Substitutions in an antibody Fv against an EfeO-type cupredoxin-like protein

The target is an EfeO-type cupredoxin-like domain-containing protein from Mycobacteriaceae.

Target sequence: MIEGMGFSALGPVAPGTQITIVNNDEVEHSVTSRTKGVFDVHVEGKERATLTAPQEPGEYPFYCLYHPAMLGTLTVK

Starting Fv, numbered sequentially along each chain: VH: QVQLQESGPGLVKPSETLSLTCTVSGFSITDSYLHWVRQAPGKGLEWLGVIFLIEDTLYNTPFTSRLTISVDTSKNQFSLKLSSVTAADTAVYYCARKEEHGLDHWGQGTLVTVSS VL: EIVLTQSPDFQSVTPKEKVTITCRASQSIVISVHWYQQKPDQSPKLLIKHATTLQSGIPSRFSGSGSGTDFTLTINSLEAEDAATYYCQQTFSYPYTFGQGTKLEIK

Computed backbone of the complex, before any changes:
């Protein structure tokens, strides 16, 4: 979930899990991995999109391309 | 195959309500973001509004008091109502779908003329 | 509201030329711009999304570039069928807005 220019916490997920990204703001956000090419999901305001969790277990820091101070981490176990 | 088709009266009198329907096929109306865009003759494109999640809507600022966008899932249709029309509302009206990014499918458009 | 200003408004072009159309946003929209082609008496057609990504089925002679406030649509070798009006659109924030359009005609 994205709201108030922030990412809500998400617990660990299994590899390949389909994660729904819900953008409750009226501006566009993204869930973009700091590791290049791993995931980059863009969500326009008030919409939702799907992120497929990486197959390799690990920690995946991410940020919003549109608001780089918005940070989060996806944990794959 | 994805298709959108606008329908409704081509002529509306001033001060009355313009009412259009977009009939869709080839996709689920509940899984898409559905938009209305218009184009006055010889002019550019003007975004009117969108409906999300069947009931949630956003309208362009000039239209917030006059525009209603709604969905009828049983008929695979979504609709536009624009109240208190004037000659300035004469335009080709398009319905369009956004699946991922950008308006990727458009209806053919329907001309609505506001005239007494 | 984010205003998009296109340049030029009109251009008369010769087949096989490289054509460049610009779109300038009144504030940064990062990469949240899309390009559409509209031929006479037709509905718009999506060409490019998020500044640079070519929509499926669109010829590779079309490309997009830019970020922030300045964006460019390029037709690398113009064909006669490319005579149309081109619009940029932003989806960074509501309300969504279009540029005023750029009309290309064949000389």
């Amino acid at each position: 979930m994205i709201e108030g220019m922030g990412f809500s916490a998400l617990g660990p997920v299994a590899p390949g899990t389909q994660i729904t990204i819900v953008n409750n703001d009226e501006v566009e956000h993204s869930v973009t991995s700091r590791t290049k090419g791993v995931f980059d999901v863009h969500v326009e305001g008030k919409e939702r999109a799907t992120l497929t969790a990486p197959q390799e277990p690990g920690e995946y820091p991410f940020y919003c391309l549109y608001h780089p101070a918005m940070l989060g981490t996806l944990t794959v176990k | 195959q994805v298709q959108l088709q606008e329908s409704g009266p081509g002529l509306v009198k001033p001060s009355e309500t313009l009412s259009l329907t977009c009939t869709v096929s080839g996709f689920s109306i509940t899984d898409s973001y559905l938009h209305w865009v218009r184009q006055a003759p010889g002019k550019g494109l003007e975004w009117l509004g969108v409906i999300f999640l069947i009931e949630d809507t956003l309208y362009n600022t000039p239209f917030t008091s006059r525009l209603t966008i709604s969905v009828d899932t049983s008929k695979n249709q979504f609709s536009l109502k624009l109240s208190s029309v004037t000659a300035a509302d004469t335009a080709v009206y398009y319905c369009a779908r956004k699946e991922e990014h950008g308006l990727d499918h458009w209806g053919q458009g329907t001309l609505v003329t506001v005239s007494s | 509201e984010i205003v998009l200003t296109q340049s030029p408004d009109f251009q008369s072009v010769t087949p096989k030329e490289k054509v460049t159309i610009t779109c300038r946003a009144s504030q940064s929209i990062v990469i949240s711009v899309h390009w559409y082609q509209q031929k006479p008496d037709q509905s718009p057609k999506l060409l490019i999304k998020h500044a640079t990504t070519l929509q499926s089925g669109i010829p590779s002679r079309f490309s997009g570039s830019g970020s922030g406030t300045d964006f460019t649509l390029t037709i690398n070798s113009l064909e006669a069928e490319d005579a149309a009006t081109y619009y940029c659109q932003q989806t960074f924030s509501y309300p969504y807005t279009f540029g005023q359009g750029t009309k290309l005609e064949i000389k």

Every structure and every effect on binding described here comes from computation, not experiment.

1. The first mutant has glutamate in place of light-chain His50, which hydrogen-bonds to target Glu28 and Tyr66 and rests against target His42. The substitution is predicted to impair binding, so the starting design remains the template. Glu50 bonds to His42 but loses both original hydrogen bonds, and light-chain Ile31 loses its packing. These losses, along with repulsion from nearby Glu28, probably outweigh a new bond from light-chain Thr91 to target Glu44.

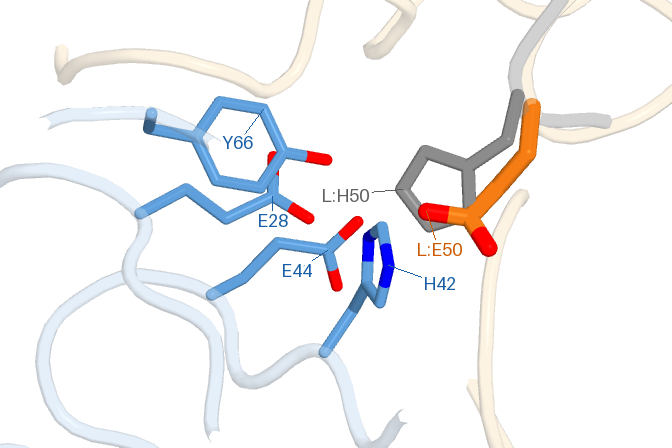
Glutamate (orange) in place of light-chain His50 (gray), with target Glu28, His42, Glu44 and Tyr66 in blue. The close-ups each come from a single predicted structure, whose polar contacts are dashed; the description keeps to bonds found in a majority of the models.

2. This mutant combines glutamate in place of heavy-chain Tyr33, tyrosine in place of heavy-chain Asp56 and threonine in place of light-chain Tyr94. On the target, Tyr33 contacts Glu47 and the Arg48 backbone, Asp56 pairs with Lys46, and Tyr94 lies against Glu26 and Gly45, bonding to the latter's backbone. The modelled interaction gets much weaker. No reliable binding pose emerges, and the loss cannot be assigned to any one substitution.

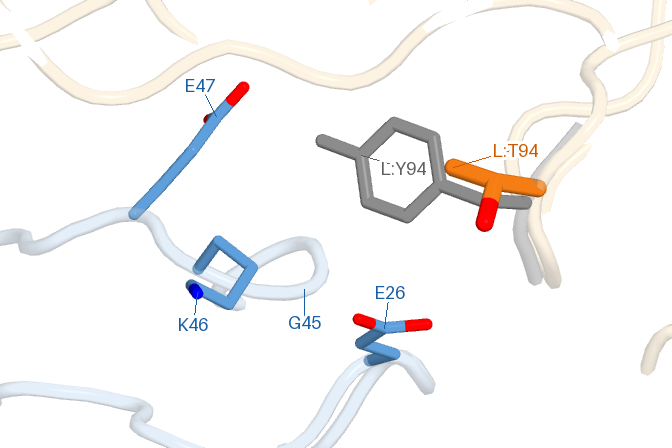
Threonine in place of light-chain Tyr94, overlaid on the template's pose, with target Glu26, Gly45, Lys46 and Glu47.

3. Next comes methionine in place of light-chain Phe92, which leans on target Tyr66 and shares a backbone-to-backbone hydrogen bond with target Glu28. The substitution is computed to be favorable, and this mutant becomes the template. Methionine keeps both interactions, so the contacts do not explain the gain, although a flexible side chain may fit Tyr66 more comfortably.

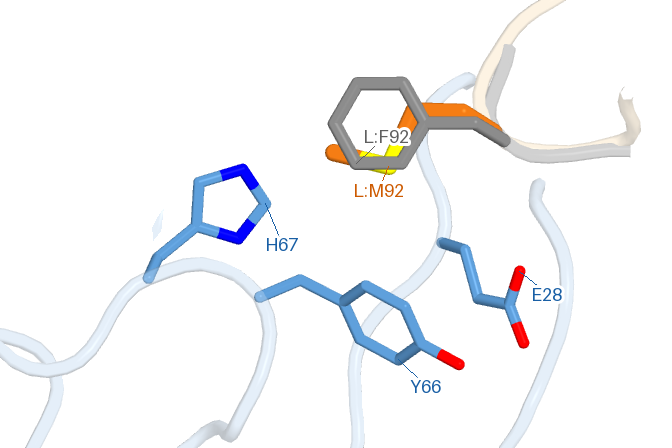
Methionine in place of light-chain Phe92, with target Glu28, Tyr66 and His67.

4. Leucine goes in place of heavy-chain His101, which sits against target His42 and hydrogen-bonds to target Glu44. The mutant is predicted to bind far worse than the template. Leucine only grazes Glu44, and new light-chain contacts with target Glu26, Val27 and Glu44 do not compensate. The site appears to need histidine's polar ring.

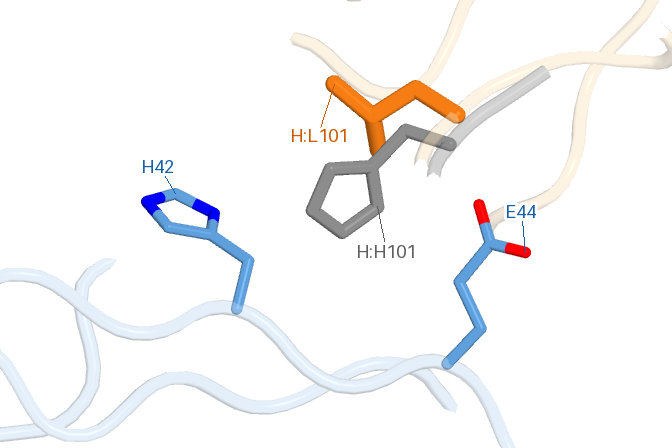
Leucine in place of heavy-chain His101, with target His42 and Glu44.

5. This mutant has lysine in place of light-chain Ser32, a hydrogen-bond partner of target Glu28. The substitution is computed to be strongly unfavorable. Although lysine could in principle pair with glutamate, the Fv can no longer be placed with confidence. The long side chain may lack room, but there are no dependable contacts to confirm this.

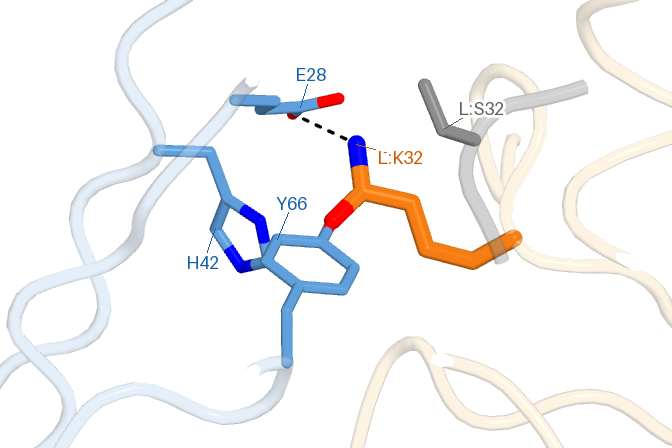
Lysine in place of light-chain Ser32, with target Glu28, His42 and Tyr66.

6. Serine goes in place of light-chain Thr91, which only brushes target Glu28 and Glu44. The modelled interaction gets stronger, and Ser91 joins Met92 in the template. Serine hydrogen-bonds to Glu44, perhaps because its hydroxyl turns more freely without threonine's methyl group.

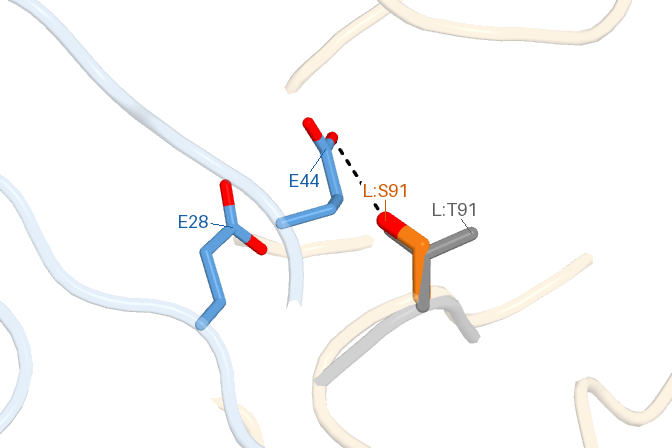
Serine in place of light-chain Thr91, with target Glu28 and Glu44.

7. Here phenylalanine stands in place of heavy-chain His101, which in this template packs against target His42 and hydrogen-bonds to both its backbone and target Glu44. The substitution is predicted to impair binding severely. Phenylalanine touches both residues but bonds to neither, while light-chain Tyr96 picks up a bond to Glu44. A flat ring alone is apparently insufficient.

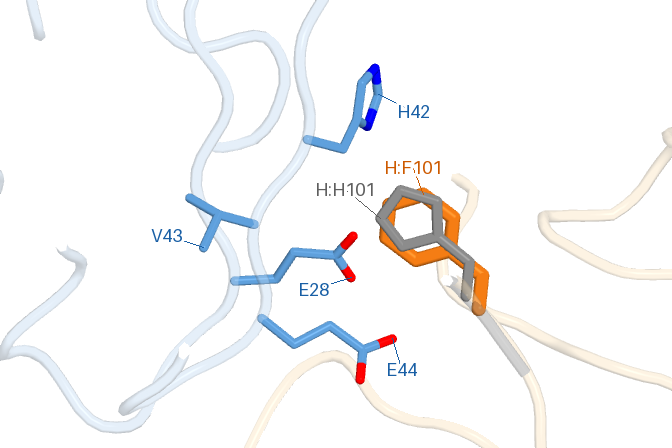
Phenylalanine in place of heavy-chain His101, with target Glu28, His42, Val43 and Glu44.

8. This mutant carries glutamate in place of heavy-chain Asp56, valine in place of light-chain Ile31 and threonine in place of light-chain Tyr96. On the target, Asp56 pairs with Lys46, Ile31 covers Leu65 and Tyr66, and Tyr96 skims Glu44 and Glu47. The combination is computed to be unfavorable. Glu56 keeps the salt bridge, but Val31 hardly reaches the target, Thr96 makes no lasting contact, and light-chain His50 loses its bond to Tyr66. Reduced packing may contribute, though no substitution is isolated.

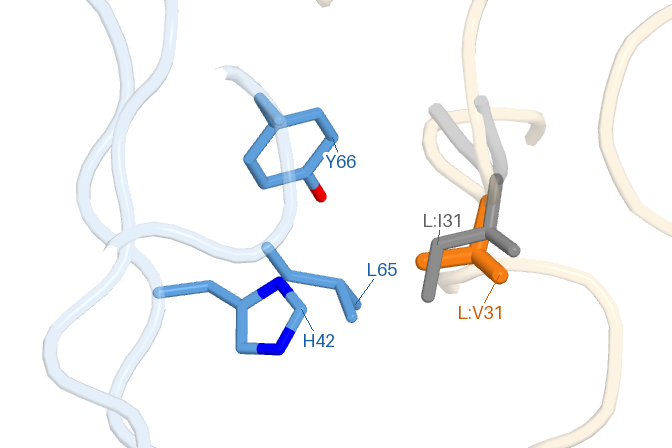
Valine in place of light-chain Ile31, with target His42, Leu65 and Tyr66.

9. Arginine in place of heavy-chain Tyr33 accompanies leucine in place of heavy-chain His101 and alanine in place of light-chain Ser32. On the target, Tyr33 engages Glu47 and Arg48, His101 holds His42 and Glu44, and Ser32 bonds to Glu28. The mutant is predicted to bind much worse. Arg33 forms a salt bridge with Glu47, but Leu101 and Ala32 make only marginal contact. Hydrogen bonds lost across the three sites probably cost more than the charge pair returns.

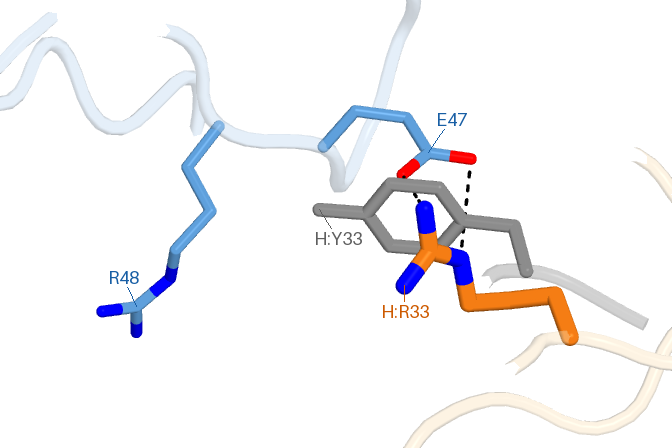
Arginine in place of heavy-chain Tyr33, with target Glu47 and Arg48.

10. Aspartate goes in place of heavy-chain Tyr33, which lies against target Glu47 and hydrogen-bonds to the backbone of target Arg48. The modelled interaction gets far weaker. Aspartate still touches Glu47, but the backbone bond disappears, as does the packing of heavy-chain Phe52 against Glu47. Bringing two negative charges together likely adds to the penalty.

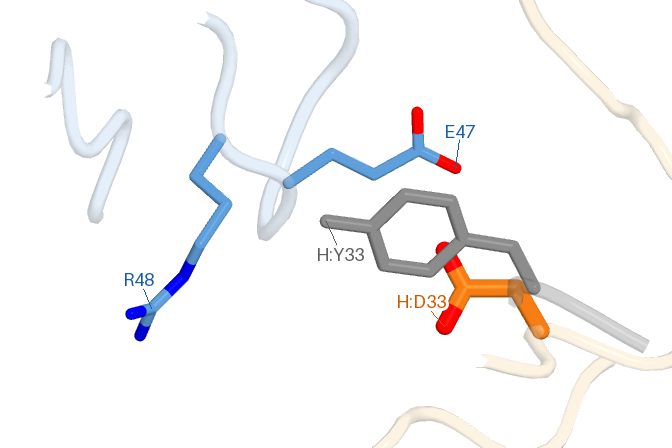
Aspartate in place of heavy-chain Tyr33, with target Glu47 and Arg48.

11. The next mutant has asparagine in place of light-chain His50, the partner of target Glu28, His42 and Tyr66. The substitution is computed to be highly unfavorable. Asparagine finds no stable contact, and light-chain Ile31 no longer packs against target Leu65 and Tyr66. Since neutral asparagine and acidic glutamate both fall short, histidine's shape and hydrogen bonds probably matter beyond simply avoiding repulsion.

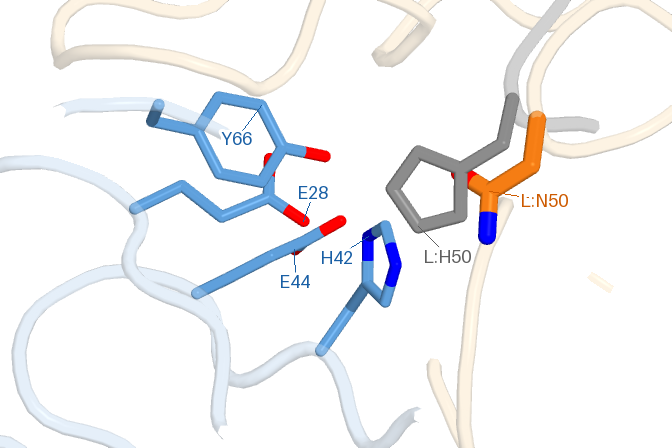
Asparagine in place of light-chain His50, with target Glu28, His42, Glu44 and Tyr66.

12. Tyrosine goes in place of heavy-chain His101, which bonds to target Glu44 and the backbone of target His42. This mutant is predicted to bind far worse. Tyrosine preserves the packing and backbone bond at His42 but not the bond to Glu44, although light-chain Tyr96 gains one. Leucine and phenylalanine lose that same bond, suggesting that histidine's value lies in bridging both target residues.

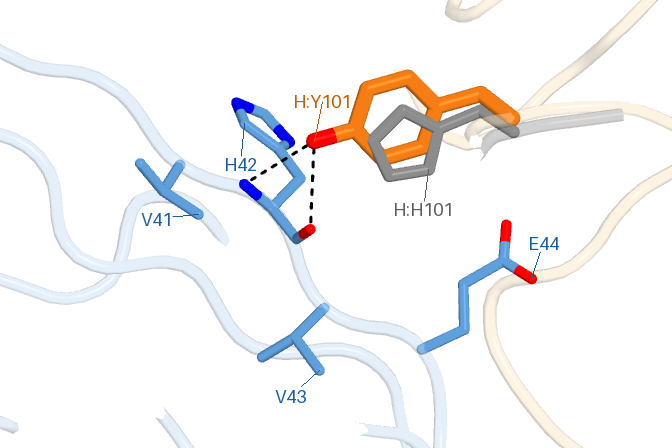
Tyrosine in place of heavy-chain His101, with target Val41, His42, Val43 and Glu44.

13. This mutant has leucine in place of heavy-chain Phe52, asparagine in place of light-chain Ser93 and arginine in place of light-chain Tyr96. On the target, Phe52 rests on Lys46 and Glu47, Ser93 grazes Glu26 and Val27, and Tyr96 skims Glu44 and Glu47. The set is predicted to improve binding, and all three enter the template. Arg96 forms a salt bridge with Glu44, Asn93 settles against Val27, and heavy-chain His101 adds packing against Glu44. These gains seem to outweigh Leu52's faint contact, the lost salt bridge of heavy-chain Asp56 and the lost hydrogen bond of light-chain Ser91.

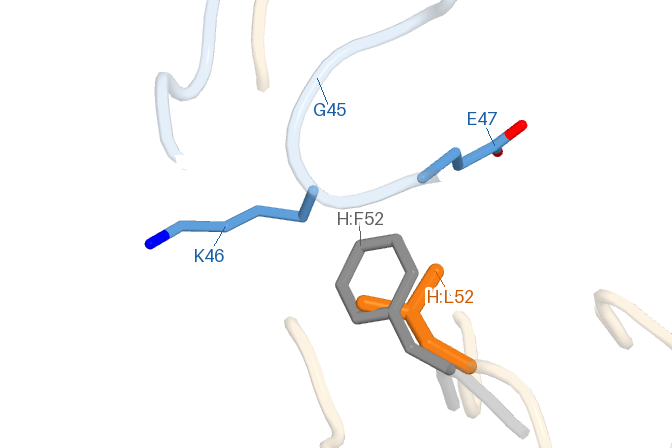
Leucine in place of heavy-chain Phe52, with target Gly45, Lys46 and Glu47.

14. Tyrosine returns in place of light-chain Arg96, which pairs with target Glu44. The modelled interaction gets weaker, so the template keeps arginine. Tyrosine scarcely reaches target Glu44 and Glu47, and heavy-chain His101 loses its packing against Glu44. This reversal isolates a contribution from Arg96, most likely through charge pairing.

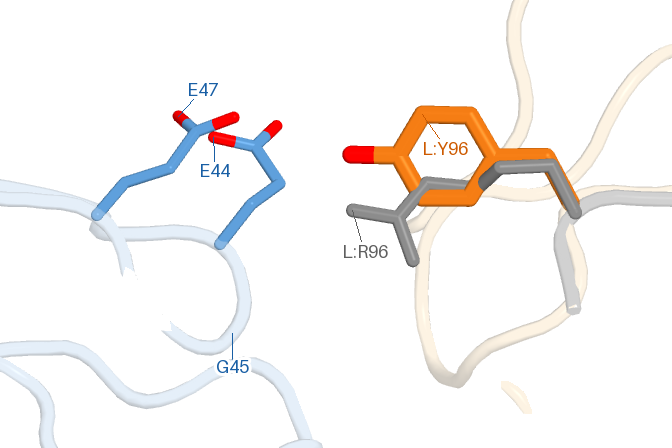
Tyrosine in place of light-chain Arg96, with target Glu44, Gly45 and Glu47.

15. Three light-chain substitutions come together: alanine in place of Val30, asparagine in place of Ser91 and asparagine in place of Arg96. On the target, Val30 touches Tyr66, Ser91 now only brushes Glu28 and Glu44, and Arg96 pairs with Glu44. The combination is predicted to impair binding greatly, and it yields no trustworthy pose. Removing the salt bridge plausibly contributes, but the three effects cannot be separated.

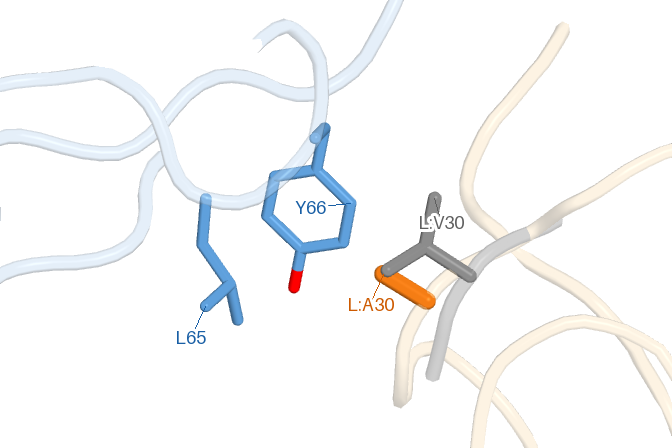
Alanine in place of light-chain Val30, with target Leu65 and Tyr66.

The best design overall is mutant 13, which has a confidently modelled interface and is predicted to bind far better than the starting Fv. It carries heavy-chain Leu52 and light-chain Ser91, Met92, Asn93 and Arg96.

Final Fv: VH: QVQLQESGPGLVKPSETLSLTCTVSGFSITDSYLHWVRQAPGKGLEWLGVILLIEDTLYNTPFTSRLTISVDTSKNQFSLKLSSVTAADTAVYYCARKEEHGLDHWGQGTLVTVSS VL: EIVLTQSPDFQSVTPKEKVTITCRASQSIVISVHWYQQKPDQSPKLLIKHATTLQSGIPSRFSGSGSGTDFTLTINSLEAEDAATYYCQQSMNYPRTFGQGTKLEIK

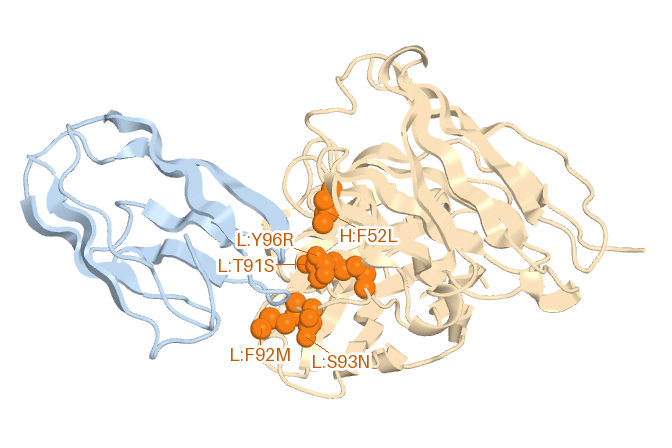
The final complex, with the target in pale blue, the Fv in pale orange and the substituted side chains as orange spheres.

The predictions favor a binder that meets this target's glutamates with positive charges and well-placed hydrogen bonds. Light-chain Arg96 pairs with target Glu44, while heavy-chain Lys98, which is never varied, pairs with target Glu44 and Glu47. Histidine is preferred over every alternative tried at heavy-chain 101, where it spans target His42 and Glu44, and at light-chain 50, where it links target Glu28 and Tyr66. A small hydroxyl side chain at light-chain 32 also serves Glu28.

Around these polar contacts, the favored design sets hydrophobic light-chain Val30, Ile31 and Met92 against target Tyr66, and uses heavy-chain Tyr33 and light-chain Tyr94 for both packing and bonds to the target backbone. Serine is favored over threonine at light-chain 91, although its hydrogen bond does not persist, and the separate value of heavy-chain Leu52 and light-chain Asn93 is unknown. The predictions argue against acidic residues beside target Glu28 or Glu47, lysine at light-chain 32, and replacements that give up either histidine's hydrogen bonds.